# Tuning a minibinder against a Pre-C2HC domain protein

The target is a Pre-C2HC domain-containing protein from the beetle Acanthoscelides obtectus, possibly just one domain of it. The site spans several strands and neighbouring loops, which a 66-residue minibinder meets with its first strand and its helix.

Target: MPHHTFPLPSERNIHAVIRGVHATLSEIEIKEELQQRGYSPLHIIRLKRGGGVPMPLVVVILPKIEKSQQLFNEHELLGLAIRVEVQKNSRLIG

Starting binder: PSRRRLILEVEIDGITYYFVLYFDEEEGEEPEIEENSDGEPSPEIEEIIRFALDFLRRFFREFFNQ

Predicted complex (target, then binder):
């Protein structure tokens, strides 16, 4: 299968943090729900502190396509109230 | 010398990484990998982790500096 030459990951992918994802939800459950909503998550990464202690924070990496932009409008996942936060950029003013 | 820190643990593609989060560091700081990580992260994975660390630094800095 051919591989394409891609720009830097931050230029070809969307990086987001989803807050409010209770630690009991698995990455598989999150992936399946996002796929059911039409997203194509490239990575779903539960953030944990030392000792394997999960935090209610999940990083989601999506392709930079129109559908992926809809993720930022999601306010609920698997019955939980969530907040999707975008990659902070240098737009400093405003 | 009690510099506050937290160890971030992530597993990606079966590989576990441990990174040090220092609450007083600026955004964009190169992540410090712990010696007990299962391997070195690829540039793509390191970028993902730096993104997450930058987010956590802002959140925790507000909490601990105020």

All structures and binding effects here are computed, and only experiments could confirm them. Each variant mutates the running best, initially the starting binder.

## The helix face and the strand beside it

Following E47D, how does the binder compare with the running best? Result: it is predicted to bind comparably. Binder helix residue E47 leans on target H15, which the shorter aspartate only grazes, while binder E44 gains a hydrogen bond to target H43. Ties are not carried forward.

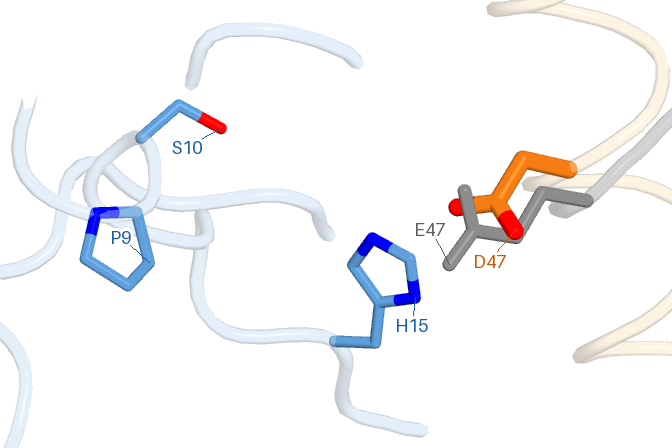
E47D near target P9, S10 and H15, with the old side chain gray, the new one orange and target residues blue. In every panel, a dashed line is a polar contact in that particular model; only those that persist from model to model count as bonds in the text.

If E9D+E44I were the only difference, would binding remain the same? Result: no, it is predicted to fall sharply. Binder strand residue E9 pairs backbones with target K48 and hydrogen-bonds to the backbone of target G51 and G52; helix residue E44 skims target N13 and H43. The variant cannot be placed reliably. Aspartate may be too short for the loop, but either mutation could be responsible.

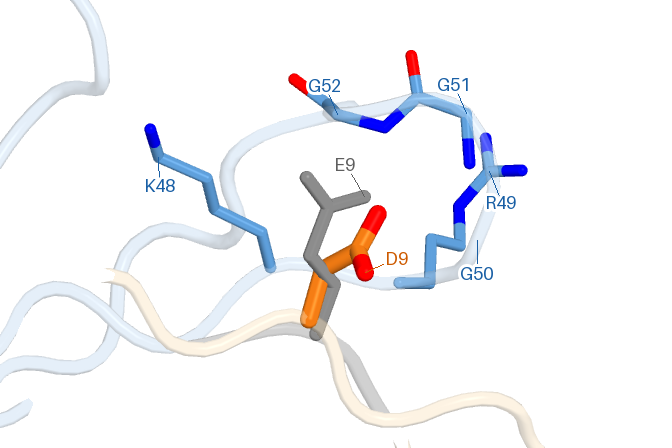
E9D beside target K48 to G52, laid onto the earlier design's pose.

Would ordering F51M give me a better binder? Result: no, a much worse one in prediction. The ring of binder F51, on the helix, covers target H15, A16, V17, V59 and Q87. Methionine yields no dependable complex, suggesting that a flexible hydrophobic chain cannot replace this broad, flat surface.

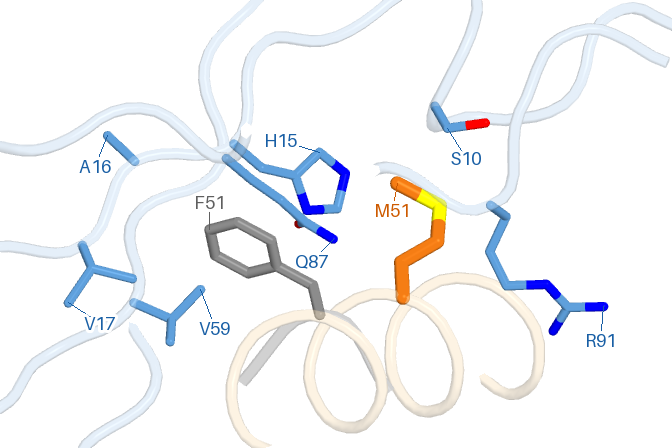
F51M among target H15, A16, V17, V59 and Q87.

Does E9L+E44G weaken the interaction? Result: yes, the predicted weakening is large, and the binding arrangement becomes uncertain. Leucine cannot hydrogen-bond to the target loop through its side chain, and glycine may destabilize the binder's helix. Their effects cannot be separated.

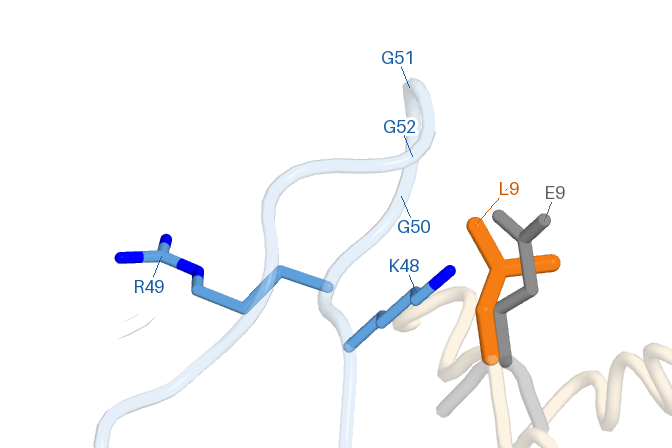
E9L beside the target stretch from K48 to G52.

Quick sanity check on F51V+R58W: gain, loss, or wash? Result: a large predicted loss, with no trustworthy placement. Valine removes the binder's F51 ring, while tryptophan replaces a helix arginine that only brushes target K88. Losing the ring is the likelier cause, given F51M, though R58W may contribute.

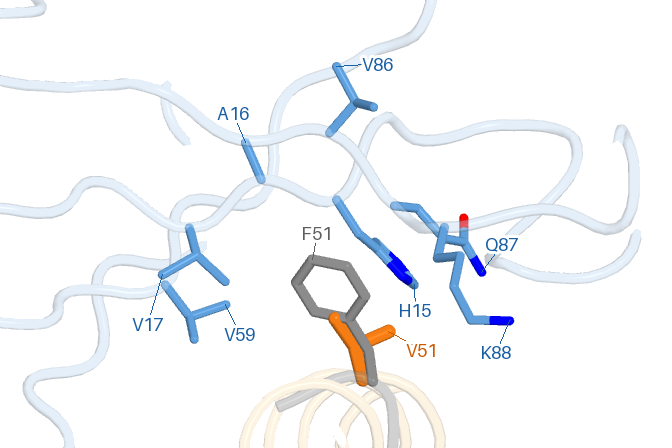
F51V near target H15, V17, V59 and Q87, laid onto the earlier design's pose.

Suppose I48Y were present. Would the binder become poorer? Result: yes, it is predicted to be poorer. Binder helix residue I48 rests against target H43 and I61; tyrosine also reaches target H15 and I45. Binder E11 gains a backbone bond to target R46 but approaches the like-charged target E27, and binder L6 and F55 lose contact with target R49 and L57, respectively. The bulky ring may shift the whole fit.

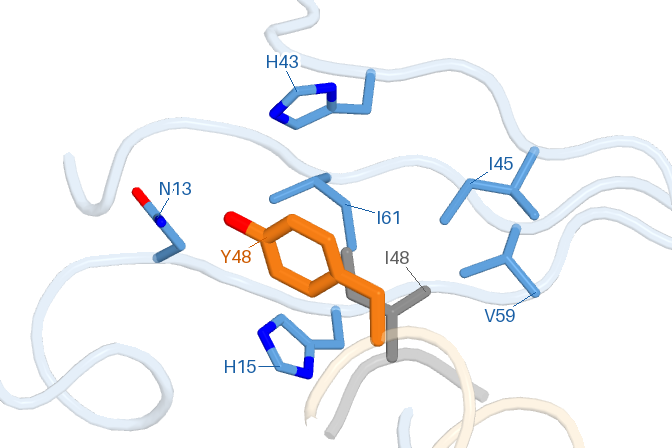
I48Y among target H15, H43, I45 and I61.

Following E9H+F55W, how does binding compare with the running best? Result: it is predicted to be worse. Binder H9 still touches target K48 but loses the hydrogen bonds E9 made. On the binder helix, W55 keeps the contacts F55 had with target V17, R19 and L57 and hydrogen-bonds to target E85, while F63 reaches target M55 and L57. The lost strand bonds may outweigh these gains.

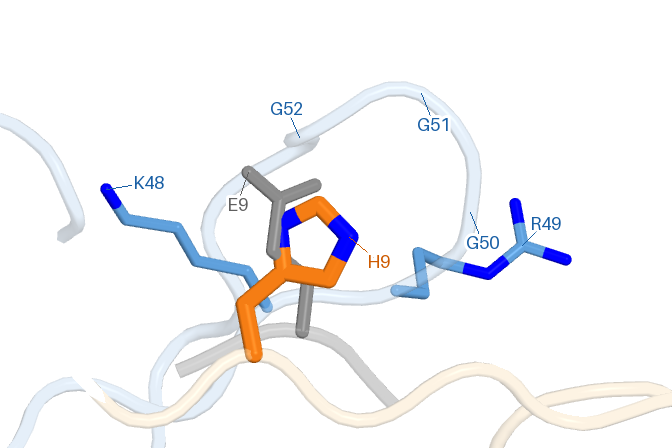
E9H alongside target K48, R49 and the glycines G50 to G52.

If L6F+I48L were the only difference, would binding hold steady? Result: no, it is expected to decrease. On the binder strand, F6 keeps target R49 and adds M55. Binder L48 retains target I61 but trades H43 for I45 and V59. These contacts do not clearly explain the decline.

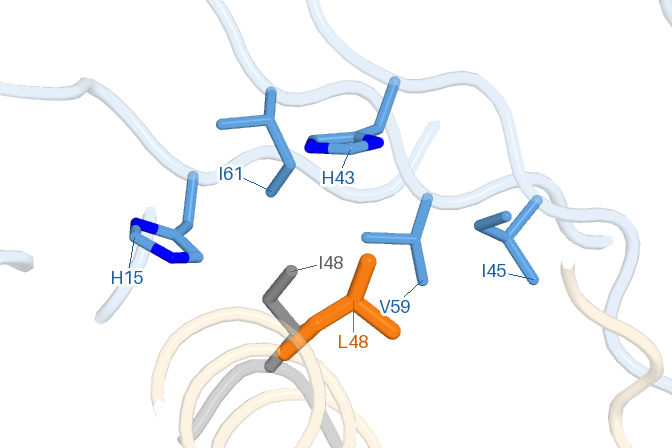
I48L among target H43, I45, V59 and I61.

Would ordering I48S give me a better binder? Result: no, a far worse one by prediction, with no credible docked arrangement. Small, polar serine probably leaves the hydrophobic surface around target I61 poorly covered.

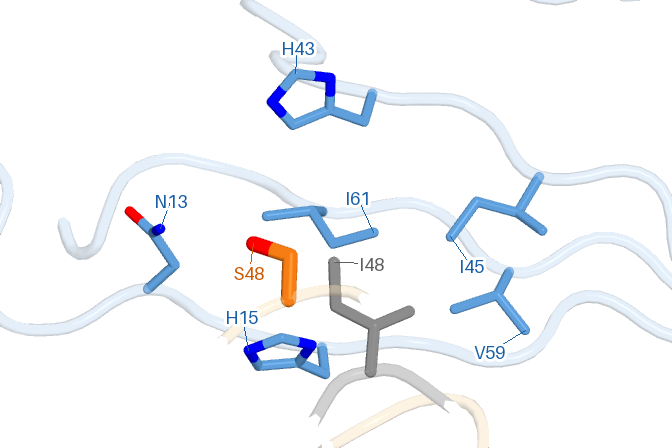
I48S near target H43, I45, V59 and I61.

## Around the target's central hydrophobic patch

Does V10L weaken the interaction? Result: no, the modelled interaction is essentially unaffected. Binder strand residue V10 touches target I45, and leucine extends to target L47 without evident benefit.

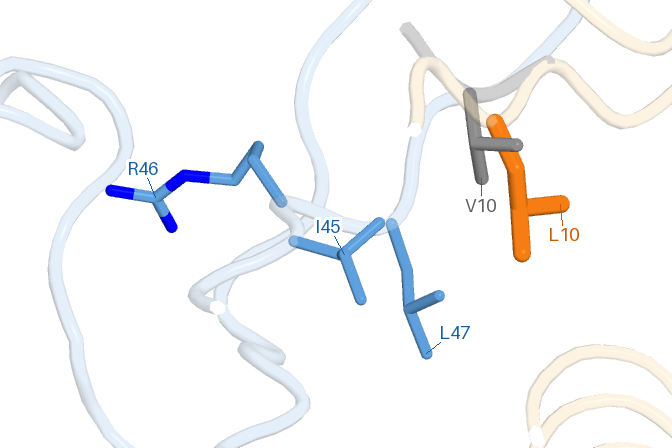
V10L next to target I45, R46 and L47.

Quick check on A52I: gain, loss, or wash? Result: a predicted gain. Binder helix residue A52 touches target L47, whereas isoleucine reaches target V59. Binder V10 now meets target L47, F63 meets target L57, and L8 replaces L6 against target R49. The larger hydrophobic side chain probably fills spare room and settles its neighbours. A52I joins the running best.

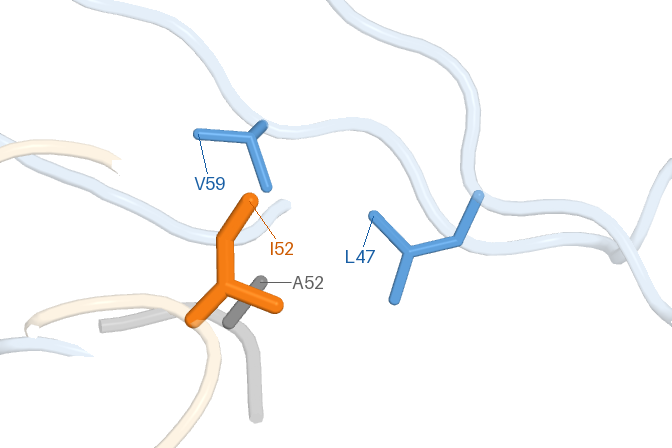
A52I with target L47 and V59.

Suppose E44Q were present. Would the binder become poorer? Result: no, it is predicted to be about as good. In the running best, binder E44 hydrogen-bonds to target H43. Glutamine merely skims target N13 and H43, and binder F55 loses contact with target E85. That hydrogen bond appears dispensable.

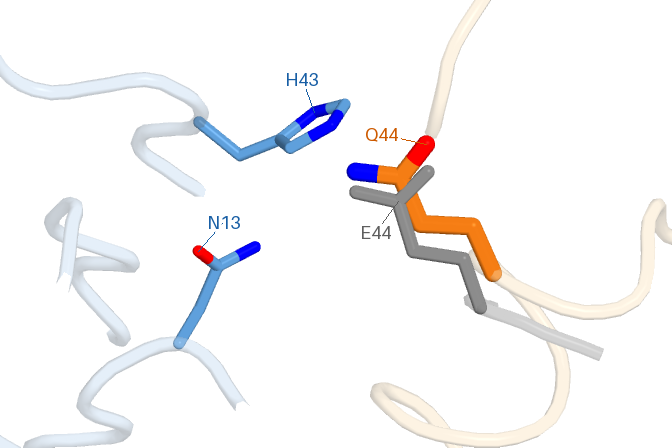
E44Q near target N13 and H43.

Following F63Y, how does the binder compare with the running best? Result: predicted binding is comparable. Late in the binder helix, F63 touches target M55 and L57 and has a backbone hydrogen bond with target R49. Tyrosine keeps only L57, so this end seems forgiving.

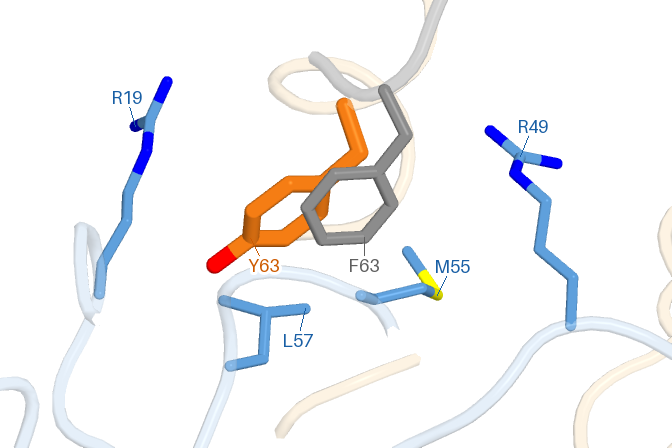
F63Y near target R49, M55 and L57.

If F55W were the only difference, would binding remain the same? Result: yes, in prediction it would. Binder W55 stays against target V17 and L57, loses R19 and hydrogen-bonds to E85. This points to E9H as the liability in the earlier pair, although that binder lacked A52I.

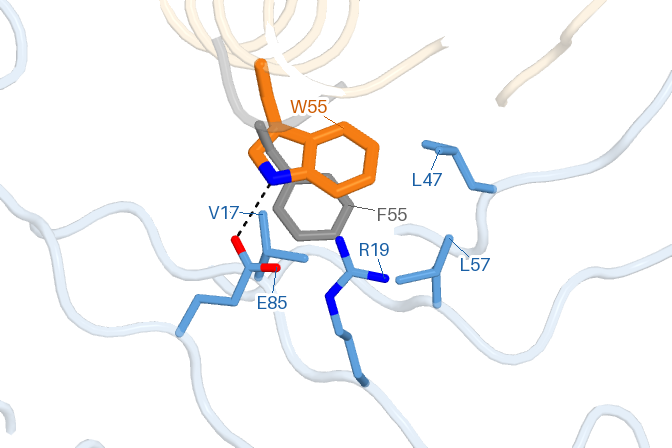
F55W among target V17, R19, L57 and E85.

## The strand edge and the helix contacts

Would ordering I12H give me a better binder? Result: no, a worse one is predicted. Binder strand residue I12 lies against target I45, while histidine hardly reaches target I45 or H43. Binder E44 gains packing against H43, but this apparently cannot replace the lost hydrophobic contact.

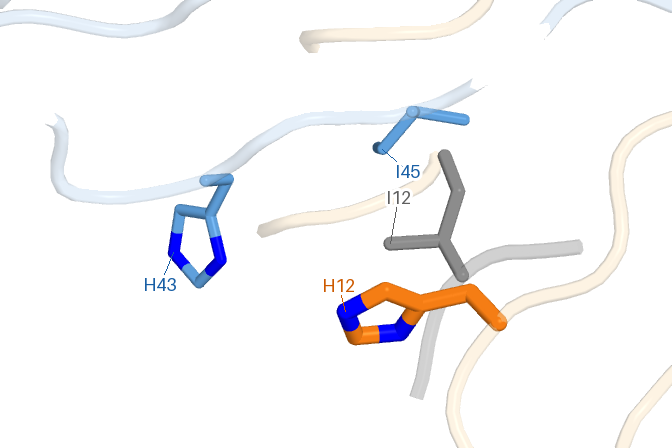
I12H beside target H43 and I45.

Does E9Y weaken the interaction? Result: no, the computed interaction is much the same. Binder Y9 loses the hydrogen bonds to target G51 and G52 but keeps backbone pairing with K48 and lies along K48, R49 and G52. Binder I7 loses its packing against target G50, and E47 gains target S10. Glutamate is therefore replaceable, perhaps when pairing survives and a ring compensates.

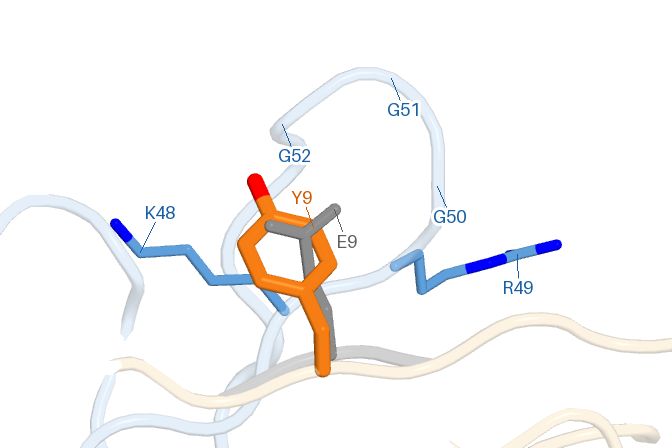
E9Y along target K48 to G52.

Quick check on L8F+F55Y: gain, loss, or wash? Result: a gain in predicted binding. On the binder strand, F8 keeps target R49 and M55 and adds L47, while E9 settles against target G52. Binder Y55 still covers target V17 and L57 and now hydrogen-bonds to R19 and E85. Tyrosine suits a hydrophobic patch with a charged rim, but neither mutation is tested alone. Both enter the running best.

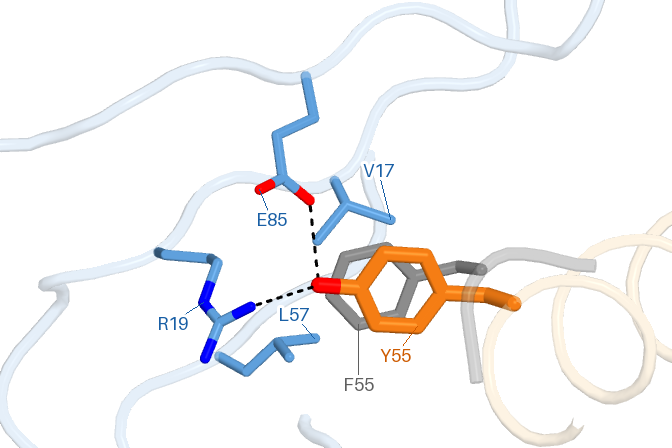
F55Y among target V17, R19, L57 and E85.

Suppose I48E+F51T were present. Would the binder become poorer? Result: yes, far poorer in prediction. Binder E48 hydrogen-bonds to target H43 as E44 loses that bond, and brings charge against target I45 and I61. Binder T51 hydrogen-bonds to target H15 but gives up A16, V17, V59 and Q87. The new bonds probably cannot repay the lost hydrophobic burial.

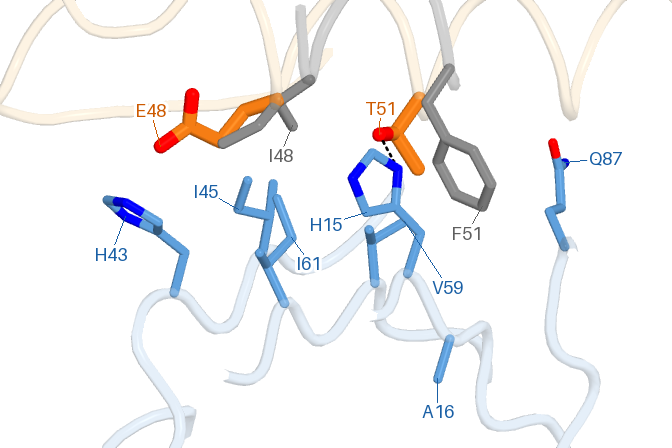
F51T+I48E with target H15, H43, I45, V59 and I61.

Following I7E, how does the binder compare with the running best? Result: it is expected to bind comparably. This binder strand position keeps its backbone bond to target G50 but stops packing against it, and binder E47 leaves target H15. The backbone seems to matter more than the side chain here.

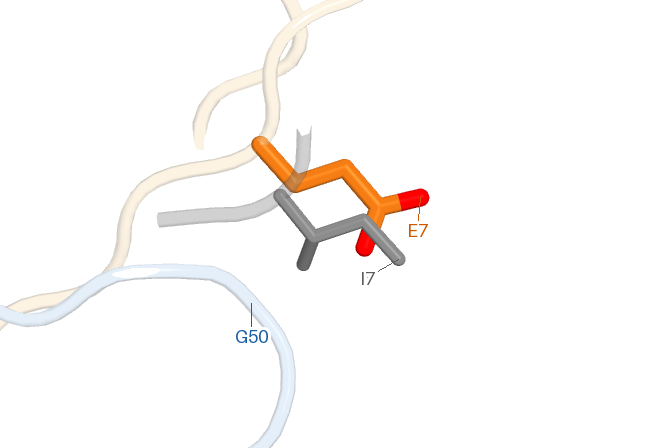
I7E beside target G50.

## The whole interface

The best design carries L8F+A52I+F55Y. It is predicted to bind far better than the start, with a confidently modelled interface.

Final binder: PSRRRLIFEVEIDGITYYFVLYFDEEEGEEPEIEENSDGEPSPEIEEIIRFILDYLRRFFREFFNQ

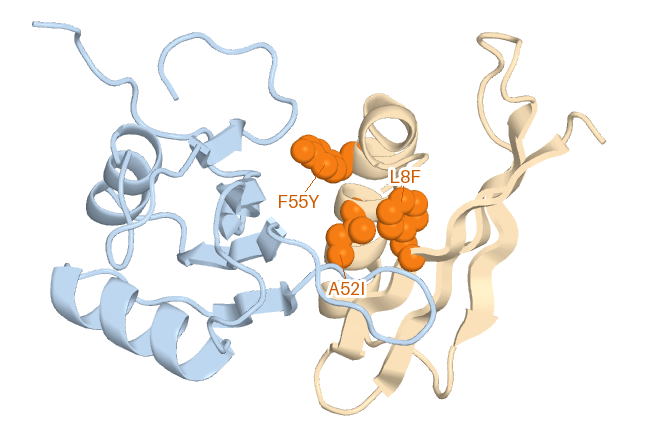
The final complex, with the target pale blue, the binder pale orange and side chains that differ from the start as orange spheres.

The predictions favor a hydrophobic helix face on the binder: phenylalanine at 51 over target H15, V17 and V59, isoleucine at 48 against target I61, and isoleucine at 52 reaching target V59. They also favor tyrosine at binder 55, bonding to target R19 and E85, together with phenylalanine at binder 8 by target L47 and M55.

On the binder strand, they favor backbone pairing with target K48 and G50, glutamate or tyrosine at 9, and hydrophobic side chains at 10 and 12 against target I45. Binder positions 7, 44, 47 and 63 tolerate the single substitutions tried. The changes to avoid are removing the ring at binder 51, putting a polar or bulky aromatic side chain at 48, and placing histidine at 12.